# Reshaping a nanobody against Arabidopsis SKP1-like protein 7

The starting design is a nanobody that lays its three binding loops (CDRs) and part of its framework against a largely helical face of SKP1-like protein 7 from Arabidopsis thaliana. All structures and binding effects here are computed, not measured.

Target sequence: MSTKKIMLKSSDGKMFEIEEETARQCQTIAHMIEAECTDNVIPVSNVTSEILEMVIEYCNKHHVDAANPCSDEDLKKWDKEFMEKDQYTIFHLMNAAYDLHIKSLLALAYQTVADMVNDNKWAFE

Starting nanobody: EVQLVESGGGVVQPGGSLRLSCAASGFTFSNYILYWYRQAAGIERELIASILNKELTHYVDSVKGRFTISRDNSENTMYLQMNSLRAEDTGLYYCAAYDPRRGGYFDEDDFDYWGQGTLVTVSS

The predicted pose of the binder on its target:
């Protein structure tokens, strides 16, 4: 049985398809679906296509599938590998998570910044 | 011992410009993520801009393209250049600093330092 899809439009105009149920992990997007009854196109005006693709990847991984649950250890390992990104990308992921109200990604991003600073991999210059 | 002090607020006509400053004393900005917030009457304080360094900044949609956040670590000062001001920009503007080495959850209550605010009034 197919599930309902919605389209997300990045700030630079690219379109991304995502399952509606997965998208509802984002409080901001859930409110837009309920309030606007749009043409299934939801603009994410403050997030570039590069960053939005990563946000979608995160949301897809963290969407619980009853048929194939991940262990907490496996998910933590995935998160660690997912956050192996440069400073530019981590900062923009953090801001995207804030704008979209994705609390788990926001917490992960802040912890990643702390780890990078403690490992001398973060520039404040 | 430690303070953030905002300045540069005032009364301005719609379409006008203001430059806000936030100066730190008792600590240095160099290892901090810096923020501007504003609070209009009857509304909760809202984040409007953040800066990690000159190339890594973020703005909410309502100010994007009109406001520019910057920092000068040698002067221990952060700035907000506000152009094309509108009546809805009226409010009390605060600066804040967060030491990311603390790690963990983003929350306004977890910011290391807050300023006292500077008032911006946009009216004809």
């Amino acid at each position: 049985m197919s599930t309902k899809k919605i389209m997300l439009k990045s700030s630079d105009g690219k379109m991304f398809e995502i399952e509606e149920e997965t998208a509802r992990q984002c409080q901001t997007i859930a409110h837009m679906i309920e309030a606007e009854c749009t043409d299934n196109v939801i603009p994410v005006s403050n997030v570039t296509s590069e960053i939005l693709e990563m946000v979608i990847e995160y949301c897809n991984k963290h969407h619980v599938d009853a048929a194939n649950p991940c262990s907490d250890e496996d998910l933590k390992k995935w998160d660690k590998e997912f956050m192996e990104k440069d400073q530019y990308t981590i900062f923009h992921l953090m801001n995207a998570a804030y704008d979209l109200h994705i609390k788990s990604l926001l917490a992960l991003a802040y912890q990643t910044v702390a780890d990078m600073v403690n490992d001398n991999k973060w520039a404040f210059e | 011992e430690v303070q953030l002090v905002e300045s540069g607020g005032g009364v301005v006509q719609p379409g006008g410009s203001l430059r806000l400053s936030c100066a730190a004393s008792g600590f240095t900005f160099s290892n901090y993520i810096l923020y501007w917030y504003r609070q209009a009457a009857g509304i909760e304080r809202e984040l409007i801009a953040s800066i990690l360094n000159k190339e890594l900044t973020h703005y909410v949609d309502s100010v994007k393209g009109r406001f520019t956040i910057s920092r000068d670590n040698s002067e221990n000062t952060m700035y907000l250049q506000m152009n094309s001001l509108r009546a809805e920009d009226t409010g009390l503007y605060y600066c804040a600093a967060y030491d990311p080495r603390r790690g963990g959850y983003f929350d306004e209550d977890d910011f290391d330092y807050w300023g006292q605010g500077t008032l911006v009034t946009v009216s004809s």

Residues are numbered sequentially along each chain, not by an antibody scheme. CDR2 covers the area around target F91, CDR3 lies across target Y110, and all three loops reach target F124. Replacements always refer to the binder, and each variant is compared with the working design, the best so far.

## 1. What does N53K+H58T+Y105E do?

In CDR2, N53 touches target E125, while H58 rests on target F91 and N95 and hydrogen-bonds to N46 and D99. CDR3's Y105 has no lasting contact.

Computed binding probably goes down, so the starting design stays. K53 moves to target F124, E105 grazes target A107, and T58 bonds to target N95 instead. Framework bonds to target S45 and N46 disappear, which may contribute.

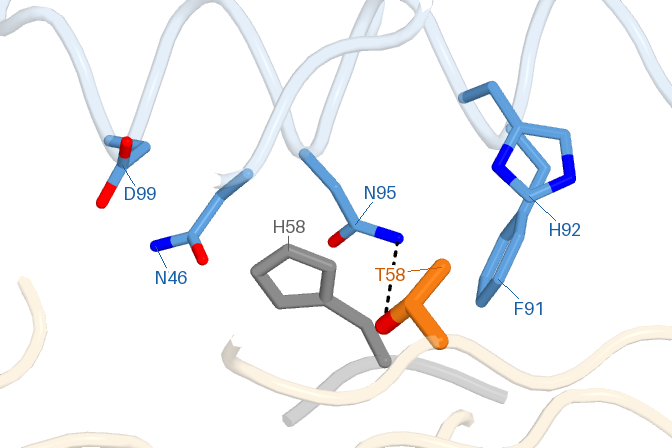
H58T beside target N46, F91, N95 and D99, with the old side chain gray, the new one orange and the target blue. Dashes in these pictures mark polar contacts in a single prediction; the text follows the consensus of the predictions, so the two can differ.

## 2. How does H58M+Y59S fare?

Both H58 and the backbone of its CDR2 neighbor Y59 hydrogen-bond to target N46.

The pair is predicted to be harmless but no improvement, and is not kept. M58 lies against target F91, H92 and N95, while S59 loses touch. Methionine's nonpolar contact may offset the missing hydrogen bonds.

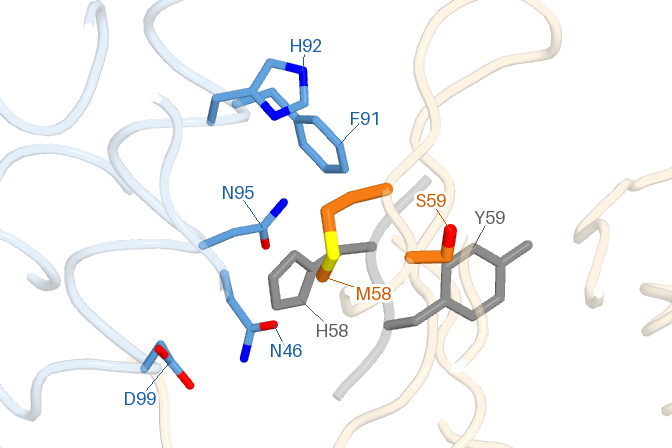
H58M+Y59S with target N46, F91, H92, N95 and D99.

## 3. What comes of N31R+L52F?

CDR1's N31 touches target F124, and CDR2's L52 sits among target Q87, F91, W122 and F124.

A slight predicted gain makes this the working design. R31 still meets target F124, while F52 keeps target F91 and W122 and reaches M94 and V113. A larger ring plausibly suits this hydrophobic patch, though either replacement could be responsible.

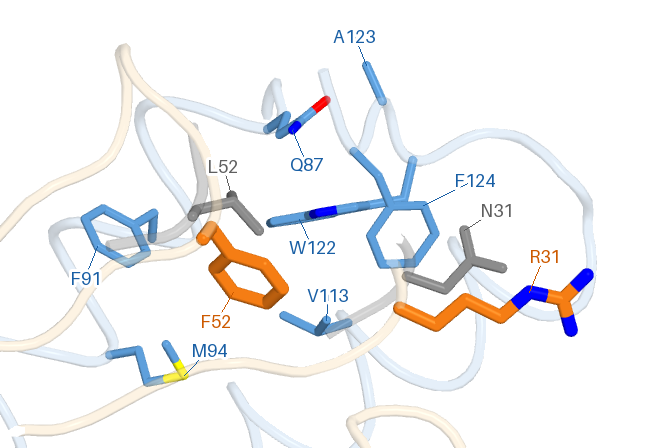
N31R+L52F with target F91, M94, V113, W122 and F124.

## 4. What happens with Y35I+F106I?

Y35 in CDR1 hydrogen-bonds to target Y110, and F106 in CDR3 nestles against target Y98, L106 and Y110.

Predicted affinity is lower, and the variant is dropped. I35 has no stable partner, and I106 retains only target Y110. Isoleucine offers neither a hydroxyl nor a broad ring, and either absence could matter.

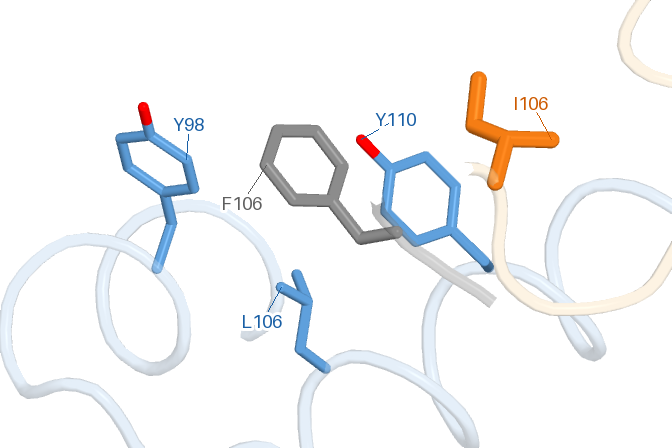
F106I with target Y98, L106 and Y110.

## 5. Where does I33L+F52L+T57P lead?

F52 contacts target F91, M94, V113 and W122. CDR1's I33 only brushes target M94 and Y110, as CDR2's T57 does target F91 and H92.

The combination is predicted to be harmful and is set aside. L52 gives up target M94 and V113, while L33 and P57 remain marginal. The smaller residue at 52 may cover the patch less well, and proline may also strain the loop.

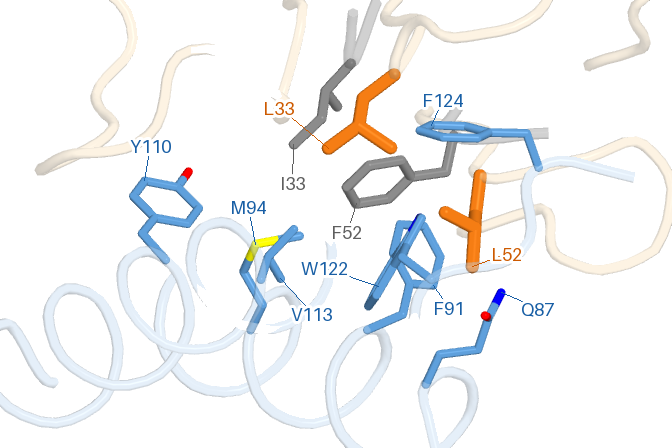
I33L+F52L with target F91, M94, Y110, V113 and W122.

## 6. What does F29I+H58Y change?

F29 in CDR1 makes no regular target contact. H58 lies on target F91 and N95 and bonds to D99.

The predicted gain is large, and both replacements carry forward. I29 stays out of the interface, and Y58 keeps target F91 and N95 without the D99 bond. In the framework, Y37 gains a hydrogen bond to target Y98, and V60 meets target N46. The larger ring may seat the binder better, though its own contacts hardly explain so big a change.

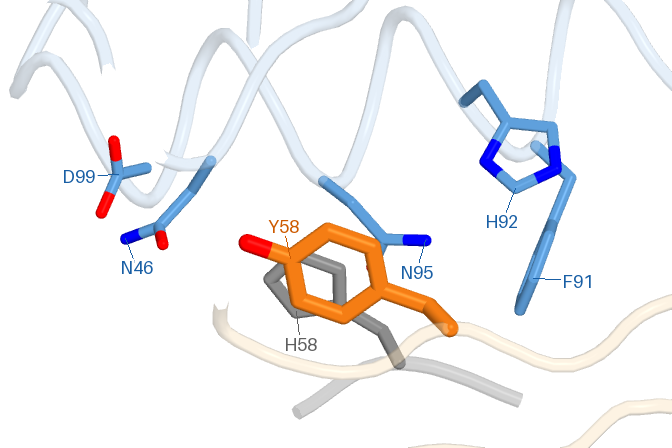
H58Y with target N46, F91, H92, N95 and D99.

## 7. Does E108V+D109K make a difference?

In CDR3, E108 skims target Y98, and D109 has no consistent partner.

Computed binding goes down, so both acidic residues stay. V108 settles against target Y98 and K109 remains unengaged, while binder F52 loses target F91 and V113. The shift in charge might disturb the loop, but the local contacts give no clear explanation.

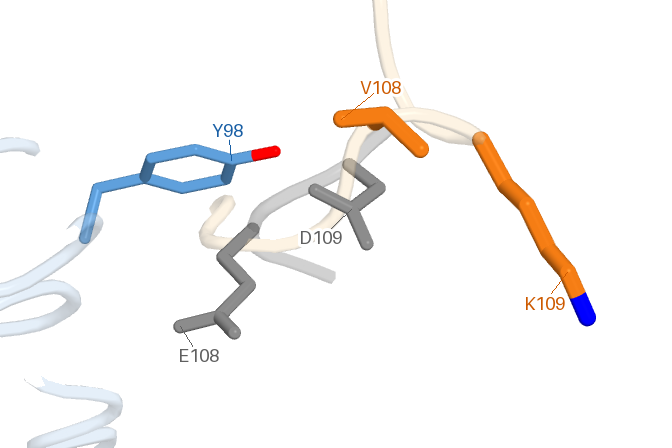
E108V+D109K near target Y98, with the old binder laid onto the new pose.

## 8. How does Y58T+Y98M compare?

Y58 rests on target F91 and N95. The binder's own Y98, in CDR3, leans on target Y110.

Predicted affinity is far lower, and the working design stands. T58 touches target F91 and H92 and bonds to N95, while M98 meets target M94 and Y110. Framework residues Y37 and L47 both lose target Y98. Threonine may be too small at 58, consistent with variant 1, though neither variant isolates it.

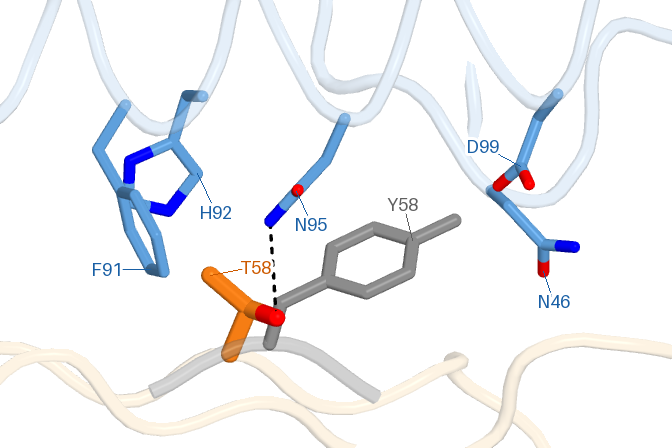
Y58T with target F91, H92, N95 and D99.

## 9. What follows from F52L+Y58H?

These replacements restore the starting residues. F52 currently touches target F91, V113, W122 and F124, and Y58 touches target F91 and N95.

The result is a large predicted loss, so neither is kept. L52 misses target V113, and H58 regains its bond to target D99, but the framework contacts gained in variant 6 vanish. Since I29 and R31 are still present in the binder, F52 and Y58 as a pair appear to account for much of the earlier progress.

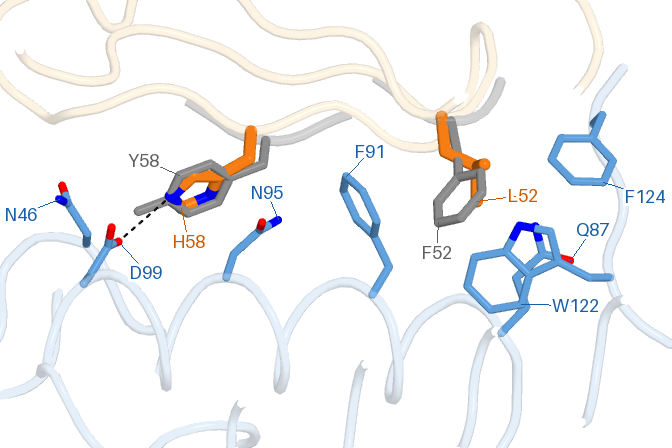
F52L+Y58H with target F91, N95, D99, W122 and F124.

## 10. What is the effect of G103N+F106W?

In CDR3, G103 lies at the fringe of target Y110, Q111 and A114, and F106 presses on target Y110.

Computed binding is about level, and the working design is unchanged. N103 hydrogen-bonds to target Q111, and W106 spreads over target L106, A107 and Y110. A bigger aromatic seems tolerated here, but extra contacts need not raise predicted affinity.

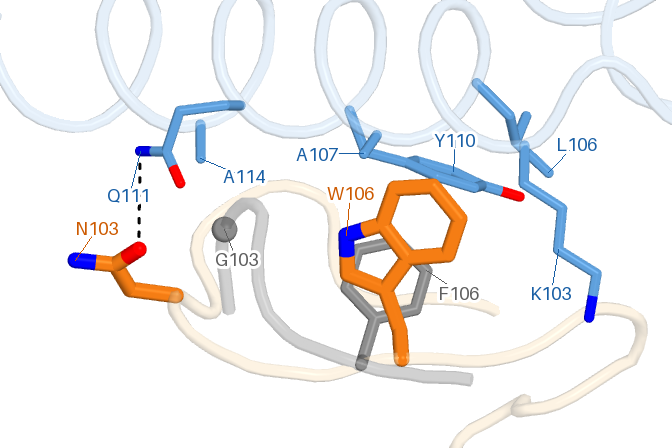
G103N+F106W with target L106, A107, Y110 and Q111.

## 11. How does Y98L+Y105P turn out?

Binder Y98 sits against target Y110, whereas Y105 has no settled contact.

This pair is predicted to be helpful and joins the working design. L98 keeps target Y110, and P105 just reaches target A107. Position 98 apparently needs no ring, and proline may steady CDR3 in a suitable shape, though the contacts cannot tell which matters.

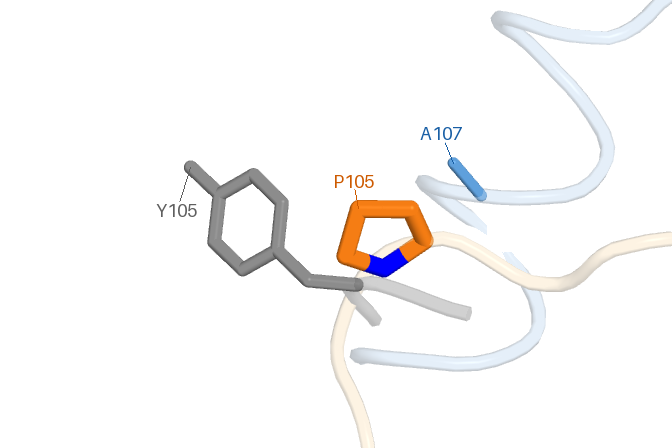
Y105P with target A107.

## 12. What about S50Y+F106L?

CDR2's S50 lightly touches target F91 and N95, while F106 fits against target Y98, L106 and Y110.

Predicted affinity is lower, so the variant is discarded. Y50 meets target F91 and M94 and bonds to N95, but the nanobody shifts and its L106 loses steady contact. Added bulk at 50 may displace the binder, or losing the ring at 106 may hurt, echoing variant 4.

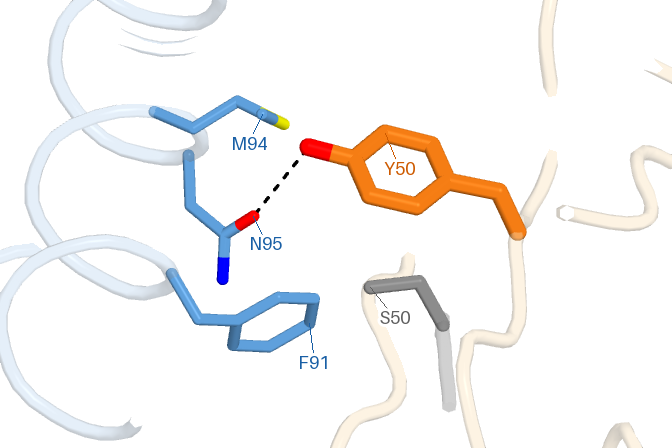
S50Y with target F91, M94 and N95.

## 13. What does L56E+Y58Q+L98W bring?

CDR2's L56 covers target Q87, Y88 and F91. Y58 now rests on target H92 and N95, and L98 on target Y110.

Computed binding goes down sharply, and nothing carries forward. E56 hydrogen-bonds to target Q87 and the Y88 backbone, Q58 bonds to target H92, and W98 adds target M94. The new bonds may not repay the cost of pulling polar groups out of water, and tryptophan may crowd its neighbors.

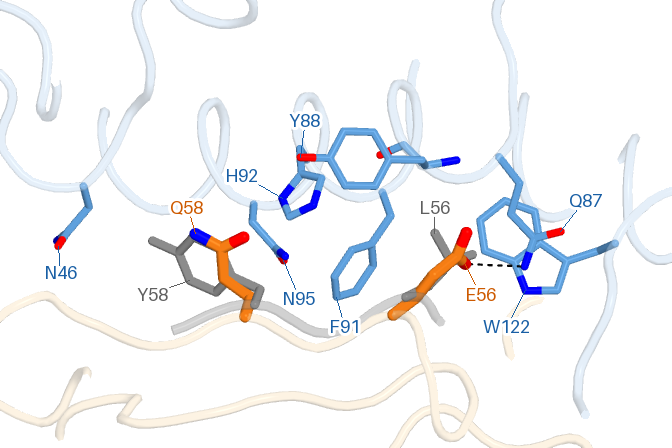
L56E+Y58Q with target Q87, Y88, F91, H92 and N95.

## 14. Does T57W+G103L alter the picture?

T57 makes only glancing contact with target F91 and H92, as does G103 with target Y110, Q111 and A114.

A predicted loss leaves the working design in place. Neither larger side chain gains a firm contact. They may leave greasy surface exposed, and leucine could restrict a bend that glycine allows.

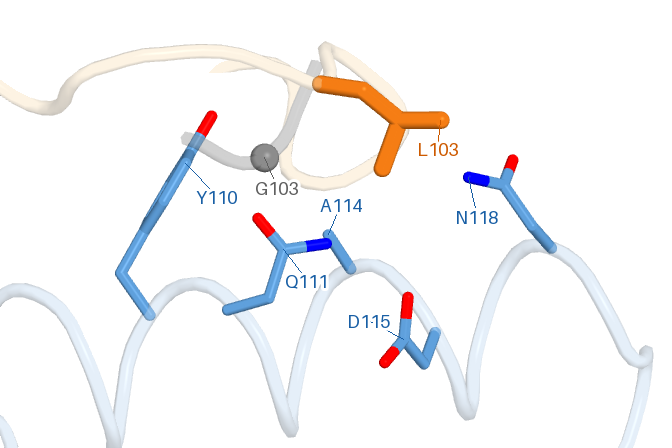
G103L with target Y110, Q111, A114, D115 and N118.

## 15. What results from R31N+E55R+L98D?

R31 contacts target F124 and L98 contacts target Y110, while CDR2's E55 has no regular partner.

Predicted affinity is higher, and all three replacements are kept. D98 hydrogen-bonds to target Y110, N31 only grazes target F124, and R55 stays free. Binder I33 also picks up target F124. Pairing a carboxylate with tyrosine's hydroxyl is a plausible benefit, but the credit cannot be divided.

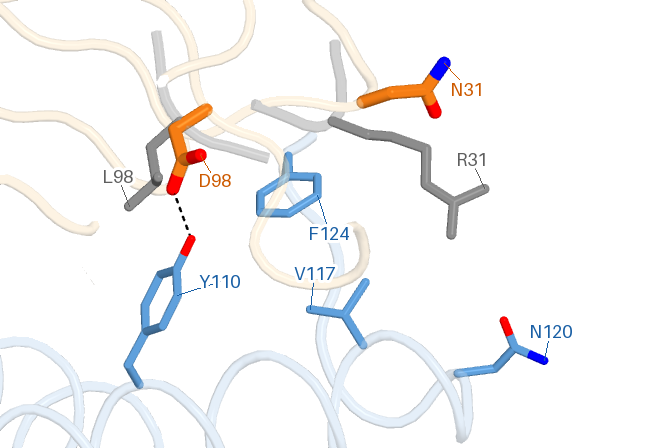
R31N+L98D with target Y110, V117, N120 and F124.

## What this target wants from a binder

The best design overall is variant 15, which differs from the start by F29I+L52F+E55R+H58Y+Y98D+Y105P. Its predicted affinity is far higher, and its interface is modelled with confidence.

Final sequence: EVQLVESGGGVVQPGGSLRLSCAASGFTISNYILYWYRQAAGIERELIASIFNKRLTYYVDSVKGRFTISRDNSENTMYLQMNSLRAEDTGLYYCAADDPRRGGPFDEDDFDYWGQGTLVTVSS

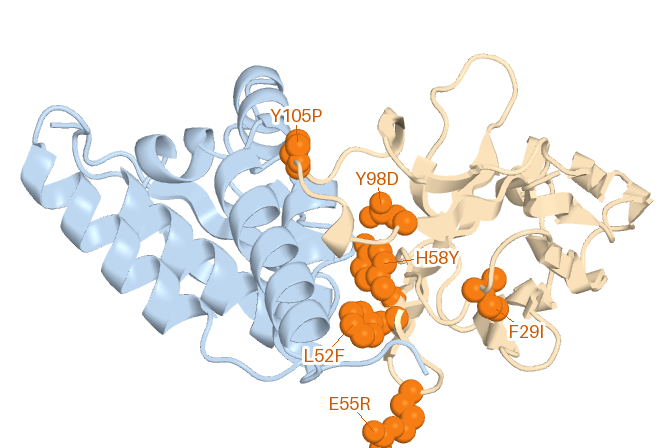
The final complex, with the target pale blue, the binder pale orange and side chains that differ from the start as orange spheres.

The predictions favor an aromatic, hydrophobic CDR2: phenylalanine at 52 among target F91, V113, W122 and F124, tyrosine at 58 against target H92 and N95, and leucine at 56 over target Y88 and F91. In CDR3 they favor an aromatic at 106 beside target L106 and Y110. Binder position 98 accepts leucine or, in the best design, an aspartate that bonds to target Y110. Binder P100 and R101 extend the contact along that helix, while framework Y37 and L47 hold target Y98.

Because replacements always came in groups, the warnings are tentative. The predictions disfavor trading the rings at 52, 58 and 106 for smaller side chains, putting a charge at 56, adding bulky hydrophobic groups at 50, 57 or 103, and removing the acidic pair at 108 and 109. Overall, they favor keeping the target's hydrophobic patches covered over exchanging that coverage for more hydrogen bonds.